Engineer: The target is a DUF4286 family protein from Paludibacter. Its site mixes greasy side chains, charges and exposed strand backbone, so a binder must cover nonpolar surface without stranding polar groups.

The target's sequence: MYIYNTTFCLEDSALDDWKSWLDEQYIPMMTADGSFTDVRIFRVLAENAGDSFSISVQFSVEALVNVQRWQKEKEQQMALDITRRFGTKVLYFSTVLEVLV

The starting minibinder: SRSREFRRVARERREEFERASSDGARSRRDRRFFRAAARFFRFVEDADLDDEEERRDIDAQLRAFLLQVEALGPDEAVEELVGALRRLLAILRQ

The two are predicted to dock like this:
Amino acid sequence: MYIYNTTFCLEDSALDDWKSWLDEQYIPMMTADGSFTDVRIFRVLAENAGDSFSISVQFSVEALVNVQRWQKEKEQQMALDITRRFGTKVLYFSTVLEVLV
Amino acid sequence: SRSREFRRVARERREEFERASSDGARSRRDRRFFRAAARFFRFVEDADLDDEEERRDIDAQLRAFLLQVEALGPDEAVEELVGALRRLLAILRQ
């Protein structure tokens, strides 16, 4: 069992538009085929940047191959879609976590 | 070794980006860019590159971050970050 964590680095001014994108586009896209489940969303408290902050969006995923397939088939288009919609106000990176307990 | 070279370069770039992220002479946009870059480089600096699966994940993460940054179009801050990302990818793939 793994967690696919994506950290979004947001400018304050993008928060409302990003929330709409998250709910209307991102979560539906990630969960469409059942590979990613159980979304949890966290504000990263240690990130104090004044005019920006970070949000962690985490999904449960059963196997690394599901993450690799996502990266190969979908992530490139998502990266372009984010840049088109948000410009420089949203950047992201992802990490894969293994559940130990 | 490649792992030691990768980690050294990742640390060097992270430290530069941390300094840039609080440099009052830089624009607000550039400081934000370099804060995100520093966070990413901290993540890759800590990776265990002797583990094959972790190496593949780091390669994928470098490529995904590079794609976002390249899509922003050219300017000095973008080019600095692109150069650093490409250097790490080159080391990883030696």
């Amino acid at each position: 069992m793994y967690i696919y964590n994506t950290t979004f680095c947001l400018e304050d001014s993008a928060l409302d538009d990003w929330k709409s994108w998250l709910d209307e586009q991102y979560i539906p896209m990630m969960t469409a085929d059942g590979s990613f489940t159980d979304v949890r969303i966290f504000r990263v408290l240690a990130e104090n940047a004044g005019d920006s902050f970070s949000i962690s969006v985490q999904f449960s995923v059963e196997a690394l191959v599901n993450v690799q397939r996502w990266q190969k088939e979908k992530e490139q288009q998502m990266a372009l879609d984010i840049t088109r919609r948000f410009g420089t106000k949203v950047l992201y990176f992802s990490t894969v976590l293994e559940v130990l307990v | 070794s490649r792992s030691r070279e990768f980690r050294r370069v990742a640390r060097e770039r992270r430290e530069e980006f941390e300094r840039a992220s609080s440099d009052g002479a830089r624009s607000r946009r550039d400081r934000r860019f370099f804060r995100a870059a520093a966070r990413f480089f901290r993540f890759v600096e800590d990776a265990d590159l002797d583990d094959e699966e972790e190496r593949r994940d780091i390669d994928a993460q470098l490529r995904a971050f590079l794609l976002q940054v390249e899509a922003l179009g050219p300017d000095e801050a973008v080019e600095e970050l692109v150069g650093a990302l490409r250097r790490l990818l080159a080391i990883l793939r030696q």

Analyst: Nothing here is measured: structures and binding effects are all model predictions. Each mutant is built on the baseline, the best design so far, and replaces it only by doing better.

Engineer: Say we put R32K in the binder's second helix and E53K in its third. Gain, loss or no real change?

Analyst: A large predicted loss. R32 forms a salt bridge with target E11 and touches S52; lysine bridges to E11 and D51 instead. Position 53 only grazes target L64 either way. These contacts don't explain the drop.

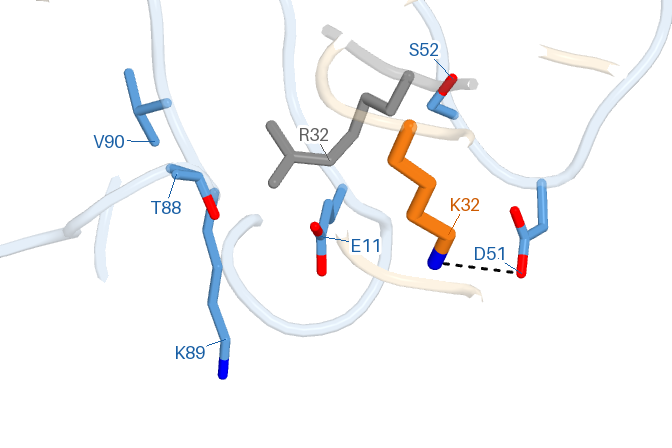
R32K near target E11 and D51, with the old side chain gray, the new one orange and target residues blue. The close-ups each come from a single predicted structure, whose polar contacts are dashed; some don't hold up in repeat predictions, and the text doesn't count them.

Engineer: Is the effect of R32F with E53I positive, negative or null?

Analyst: Positive, as modelled, and this becomes the baseline. F32 gives up the salt bridge but lies against target C9, L10, E11, S52 and K89, while I53 makes no lasting contact. The ring's broad coverage may be the reason, though both edits arrive together.

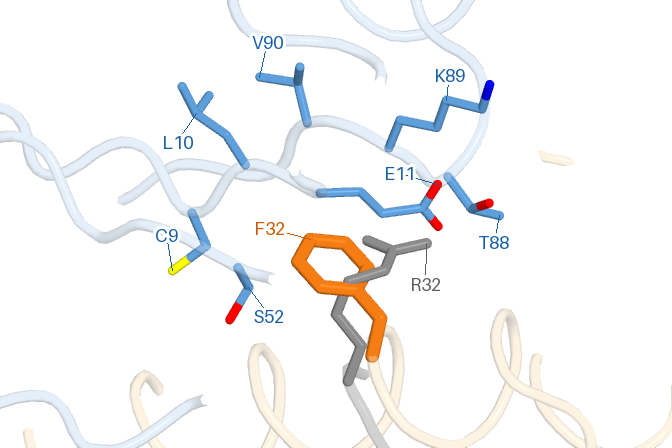
R32F among target C9, L10, E11, S52 and K89.

Engineer: Does F65E, in the third helix, make binding stronger or weaker?

Analyst: Far weaker, by prediction. F65 rests on target L91, and with glutamate the complex cannot be placed reliably. Burying a charge against leucine is probably costly.

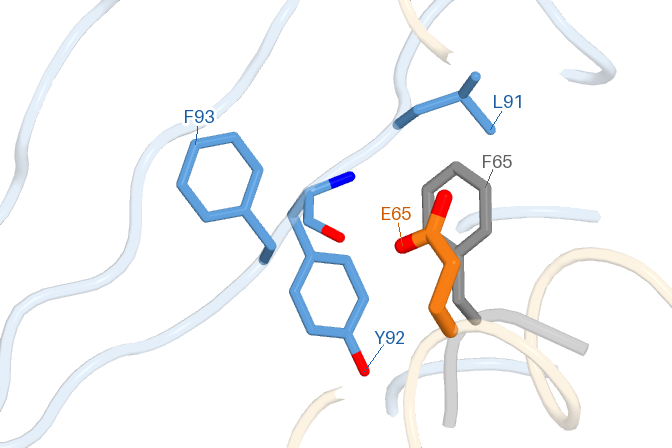
F65E beside target L91, Y92 and F93.

Engineer: Classify F32K: enhancing, neutral or detrimental?

Analyst: Predicted detrimental. Lysine pairs with target E11 and D51 but leaves C9, L10, S52 and K89. This edit stands alone, so it suggests that the ring's packing outweighs those salt bridges.

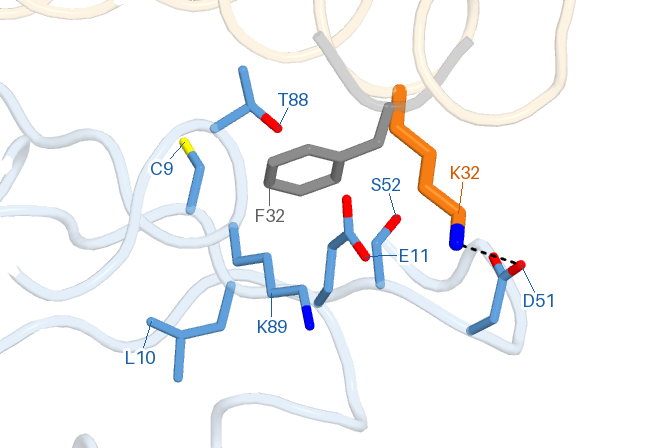
F32K near target C9, L10, E11 and D51.

Engineer: Would you expect A64L with Q68L, both in the third helix, to help engagement?

Analyst: No, they should hinder it badly. L64 presses more closely on target E75 and Y92 than alanine does. L68 keeps glutamine's neighbors, target A79, L91 and Y92, but cannot make its hydrogen bond to the Y92 backbone. Either that loss or crowding at 64 could be responsible.

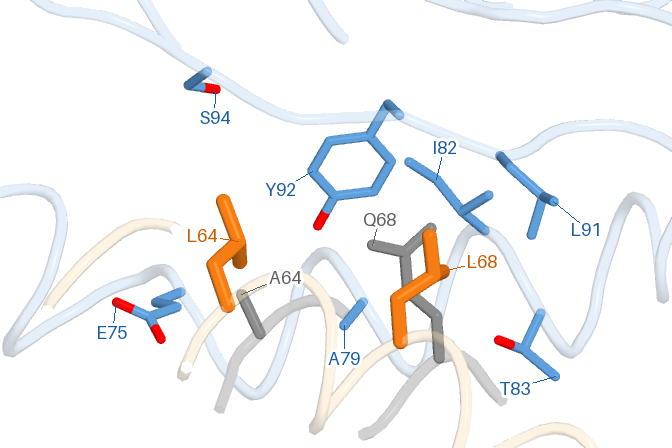
Q68L and A64L near target E75, A79, L91 and Y92.

Engineer: Is A64K with Q68W a gain-of-affinity pair?

Analyst: No, predicted affinity falls sharply, and no dependable binding mode emerges. A64's light touch and Q68's hydrogen-bonding amide both give way to larger side chains, which may not fit.

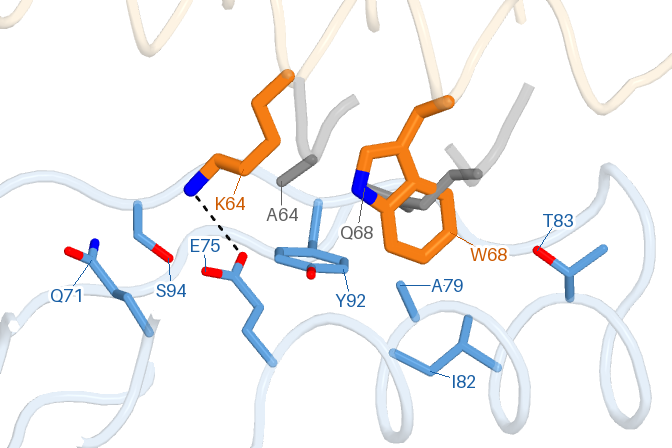
Q68W and A64K near target E75, A79 and Y92.

Engineer: Say we introduce R39K in the second helix and Q61F in the third. Gain, loss or no change?

Analyst: A large computed loss. R39 pairs with target E47, hydrogen-bonds to S54 and touches F93; lysine holds on to nothing. F61 contacts target F93 but lacks glutamine's hydrogen bond to the S94 backbone. The binder also docks differently, so blame is hard to assign.

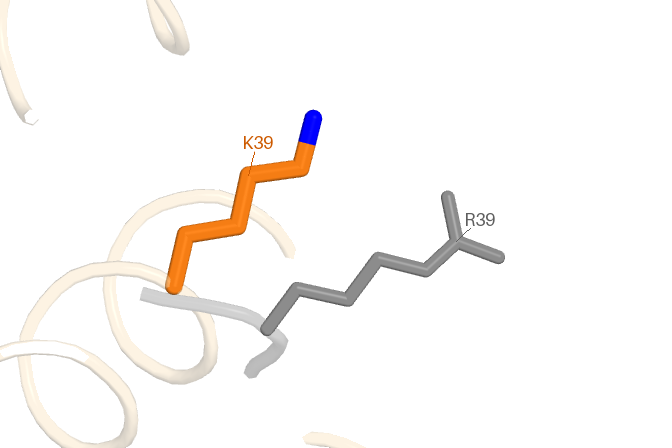
R39K with the old binder overlaid on the new pose, and no target residue near enough to draw.

Engineer: Is F43W, in the second helix, with Q61N positive, negative or null?

Analyst: Positive in the prediction, and both edits join the baseline. W43 covers target F93 and T95 as phenylalanine does, and the shorter N61 keeps the S94 backbone bond. Binder F65 also gains target Y92, hinting at a better seating that neither edit can claim alone.

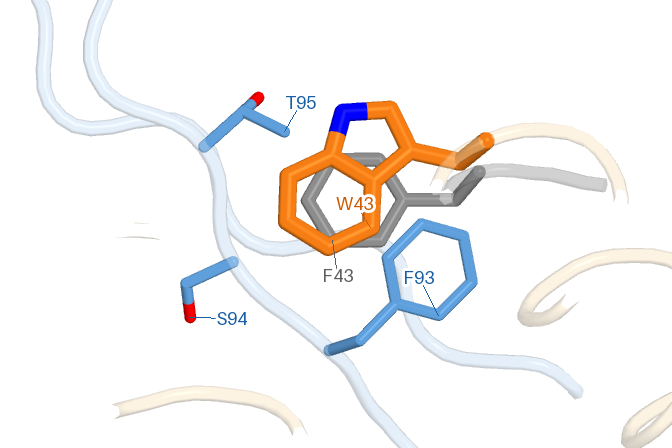
F43W beside target F93, S94 and T95.

Engineer: With F32L and third-helix L67E, is binding stronger or weaker?

Analyst: Much weaker, as computed. L32 reaches only target E11 and D51, abandoning most of the ring's patch. L67 lies on target Q76, A79 and L80, whereas glutamate keeps only Q76. Both edits shed nonpolar contact, and either could matter.

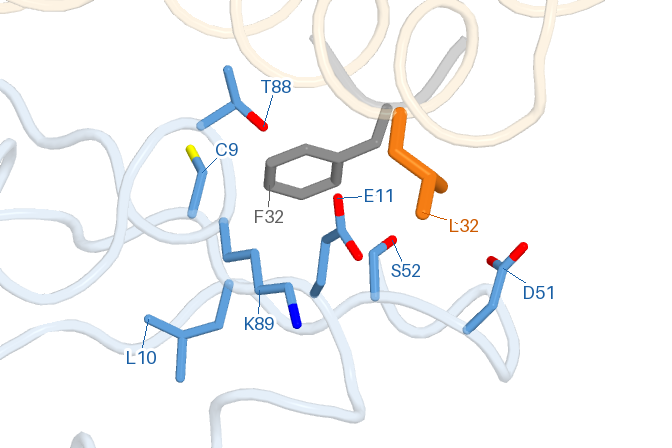
F32L near target C9, L10, E11 and D51.

Engineer: Classify W43M: enhancing, neutral or detrimental?

Analyst: Predicted enhancing, so it enters the baseline. Methionine covers the same target F93 and T95. Meanwhile binder R39 regains F93, and N61 adds a hydrogen bond to the S94 side chain. A slimmer, flexible residue may let its neighbors settle.

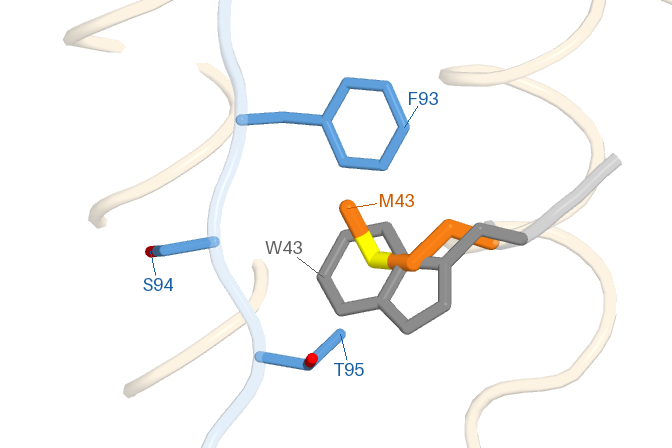
W43M beside target F93, S94 and T95.

Engineer: Would you expect second-helix R29S with F65L to help?

Analyst: No, they should hinder engagement. Position 29 trades a hydrogen bond to target T88 for one to E11. L65 only brushes target L91, where the ring covers L91 and Y92. Leucine may be too small, though R29S clouds that reading.

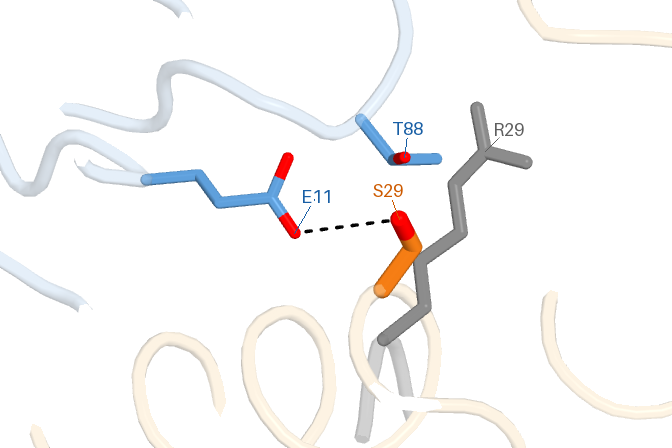
R29S near target E11 and T88.

Engineer: Is R39M with third-helix R56E a gain in affinity?

Analyst: No, predicted affinity is about unchanged, and the baseline stays. M39 loses the hydrogen bond to target S54, keeps F93 and adds C9, perhaps an even trade. Position 56 hardly reaches target Q68 with either charge.

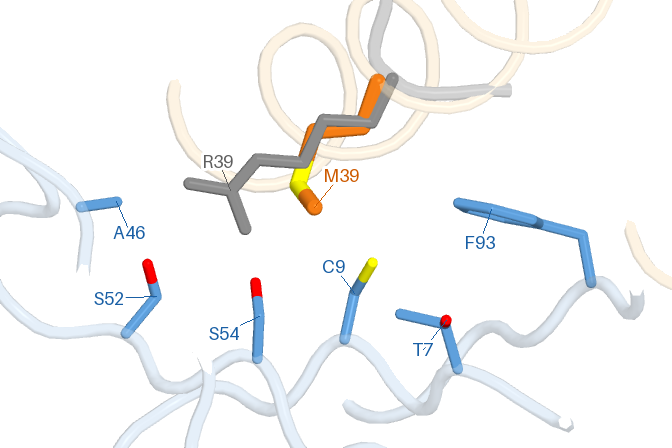
R39M near target C9, S54 and F93.

Engineer: Say we engineer in F32G. Gain, loss or no change?

Analyst: A predicted loss. Without a side chain, position 32 leaves the target patch around C9, L10 and K89 uncovered, again suggesting that the ring matters. Glycine may also loosen the helix.

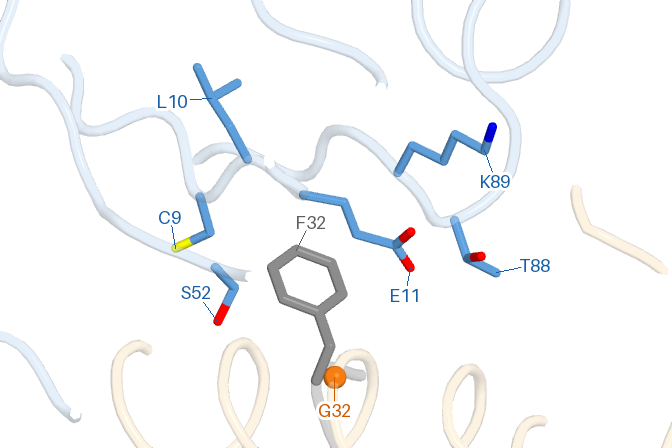
F32G near target C9, L10, E11 and K89.

Engineer: Is F65Q positive, negative or null?

Analyst: Negative, as modelled. Glutamine hydrogen-bonds to the backbone of target Y92 but gives up the ring's packing on L91 and Y92. The new bond apparently does not repay that.

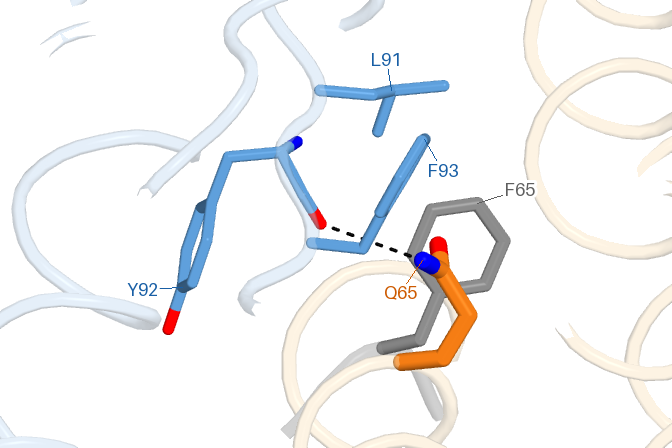
F65Q beside target L91, Y92 and F93.

Engineer: Does D57H, in the third helix, make binding stronger or weaker?

Analyst: Neither; it is predicted about equal and is not kept. Aspartate only skims the target. Histidine hydrogen-bonds to target Q71 and the S94 backbone and lies along T95 and V96, while binder L67 loses A79. More contact need not mean a better design.

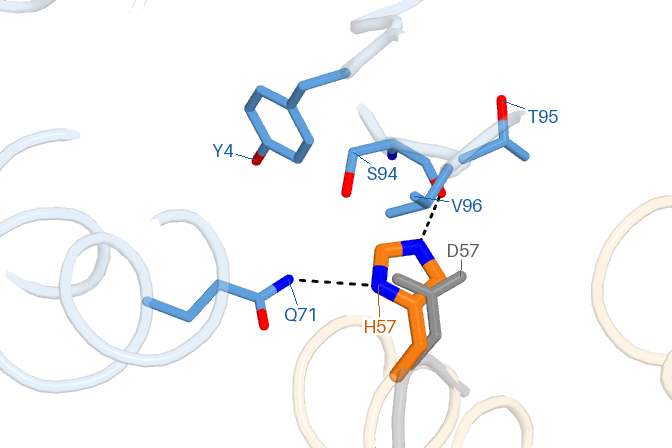
D57H near target Q71, S94, T95 and V96.

Engineer: Classify F32Y with N61R: enhancing, neutral or detrimental?

Analyst: Strongly detrimental in the prediction, with no trustworthy pose. Tyrosine adds a hydroxyl to the ring at 32, and a long cation replaces the amide bonded to target S94. Their effects can't be separated.

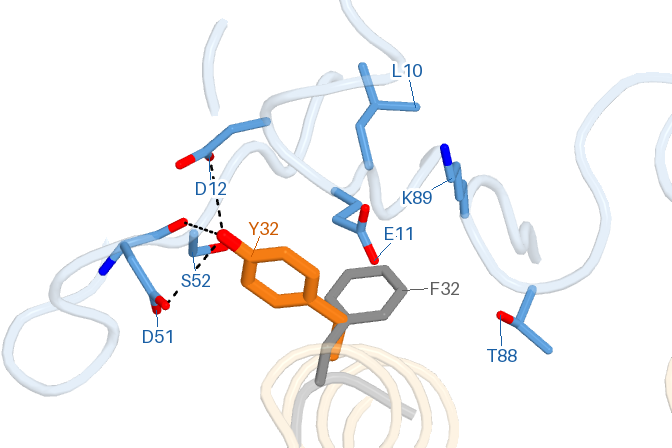
F32Y near target L10, E11, S52 and K89.

Engineer: Would you expect D57E with N61R to help?

Analyst: No, they should hinder engagement severely. E57 stays peripheral, like aspartate. R61 touches target S94 and T95 without asparagine's hydrogen bonds, and binder F65 loses target L91 and Y92. Both N61R mutants fare badly, which points to the arginine, though it never appears alone.

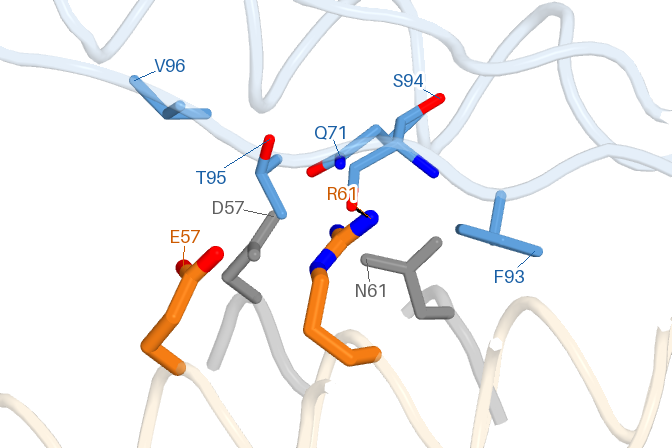
N61R and D57E near target S94, T95 and V96.

Engineer: Which design is best overall?

Analyst: The one carrying R32F, F43M, E53I and Q61N. It is predicted to bind far better than the start, with a confidently modelled interface.

Its sequence: SRSREFRRVARERREEFERASSDGARSRRDRFFFRAAARFFRMVEDADLDDEIERRDIDANLRAFLLQVEALGPDEAVEELVGALRRLLAILRQ

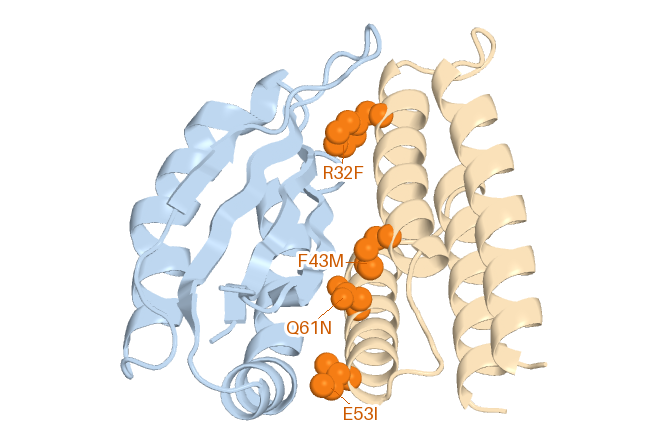
The final complex, with the target pale blue, the binder pale orange and side chains that differ from the start as orange spheres.

Engineer: What does this target want from a binder?

Analyst: The predictions favor nonpolar coverage of its strands, secured by amides that reach the backbone. They prefer phenylalanine at binder 32, over target C9 and L10, and at 65, over L91 and Y92. At 43, against target F93 and T95, methionine beats tryptophan.

On evidence from paired edits, they also favor asparagine at binder 61 and glutamine at 68, bonded to the backbone of target S94 and Y92, with alanine at 64 and leucine at 67. Binder positions 39, 56 and 57 tolerate some change.

They argue against trading either phenylalanine for a charged, polar or smaller residue, even when it brings a new salt bridge or hydrogen bond, and against replacing those amides with bulky or greasy side chains.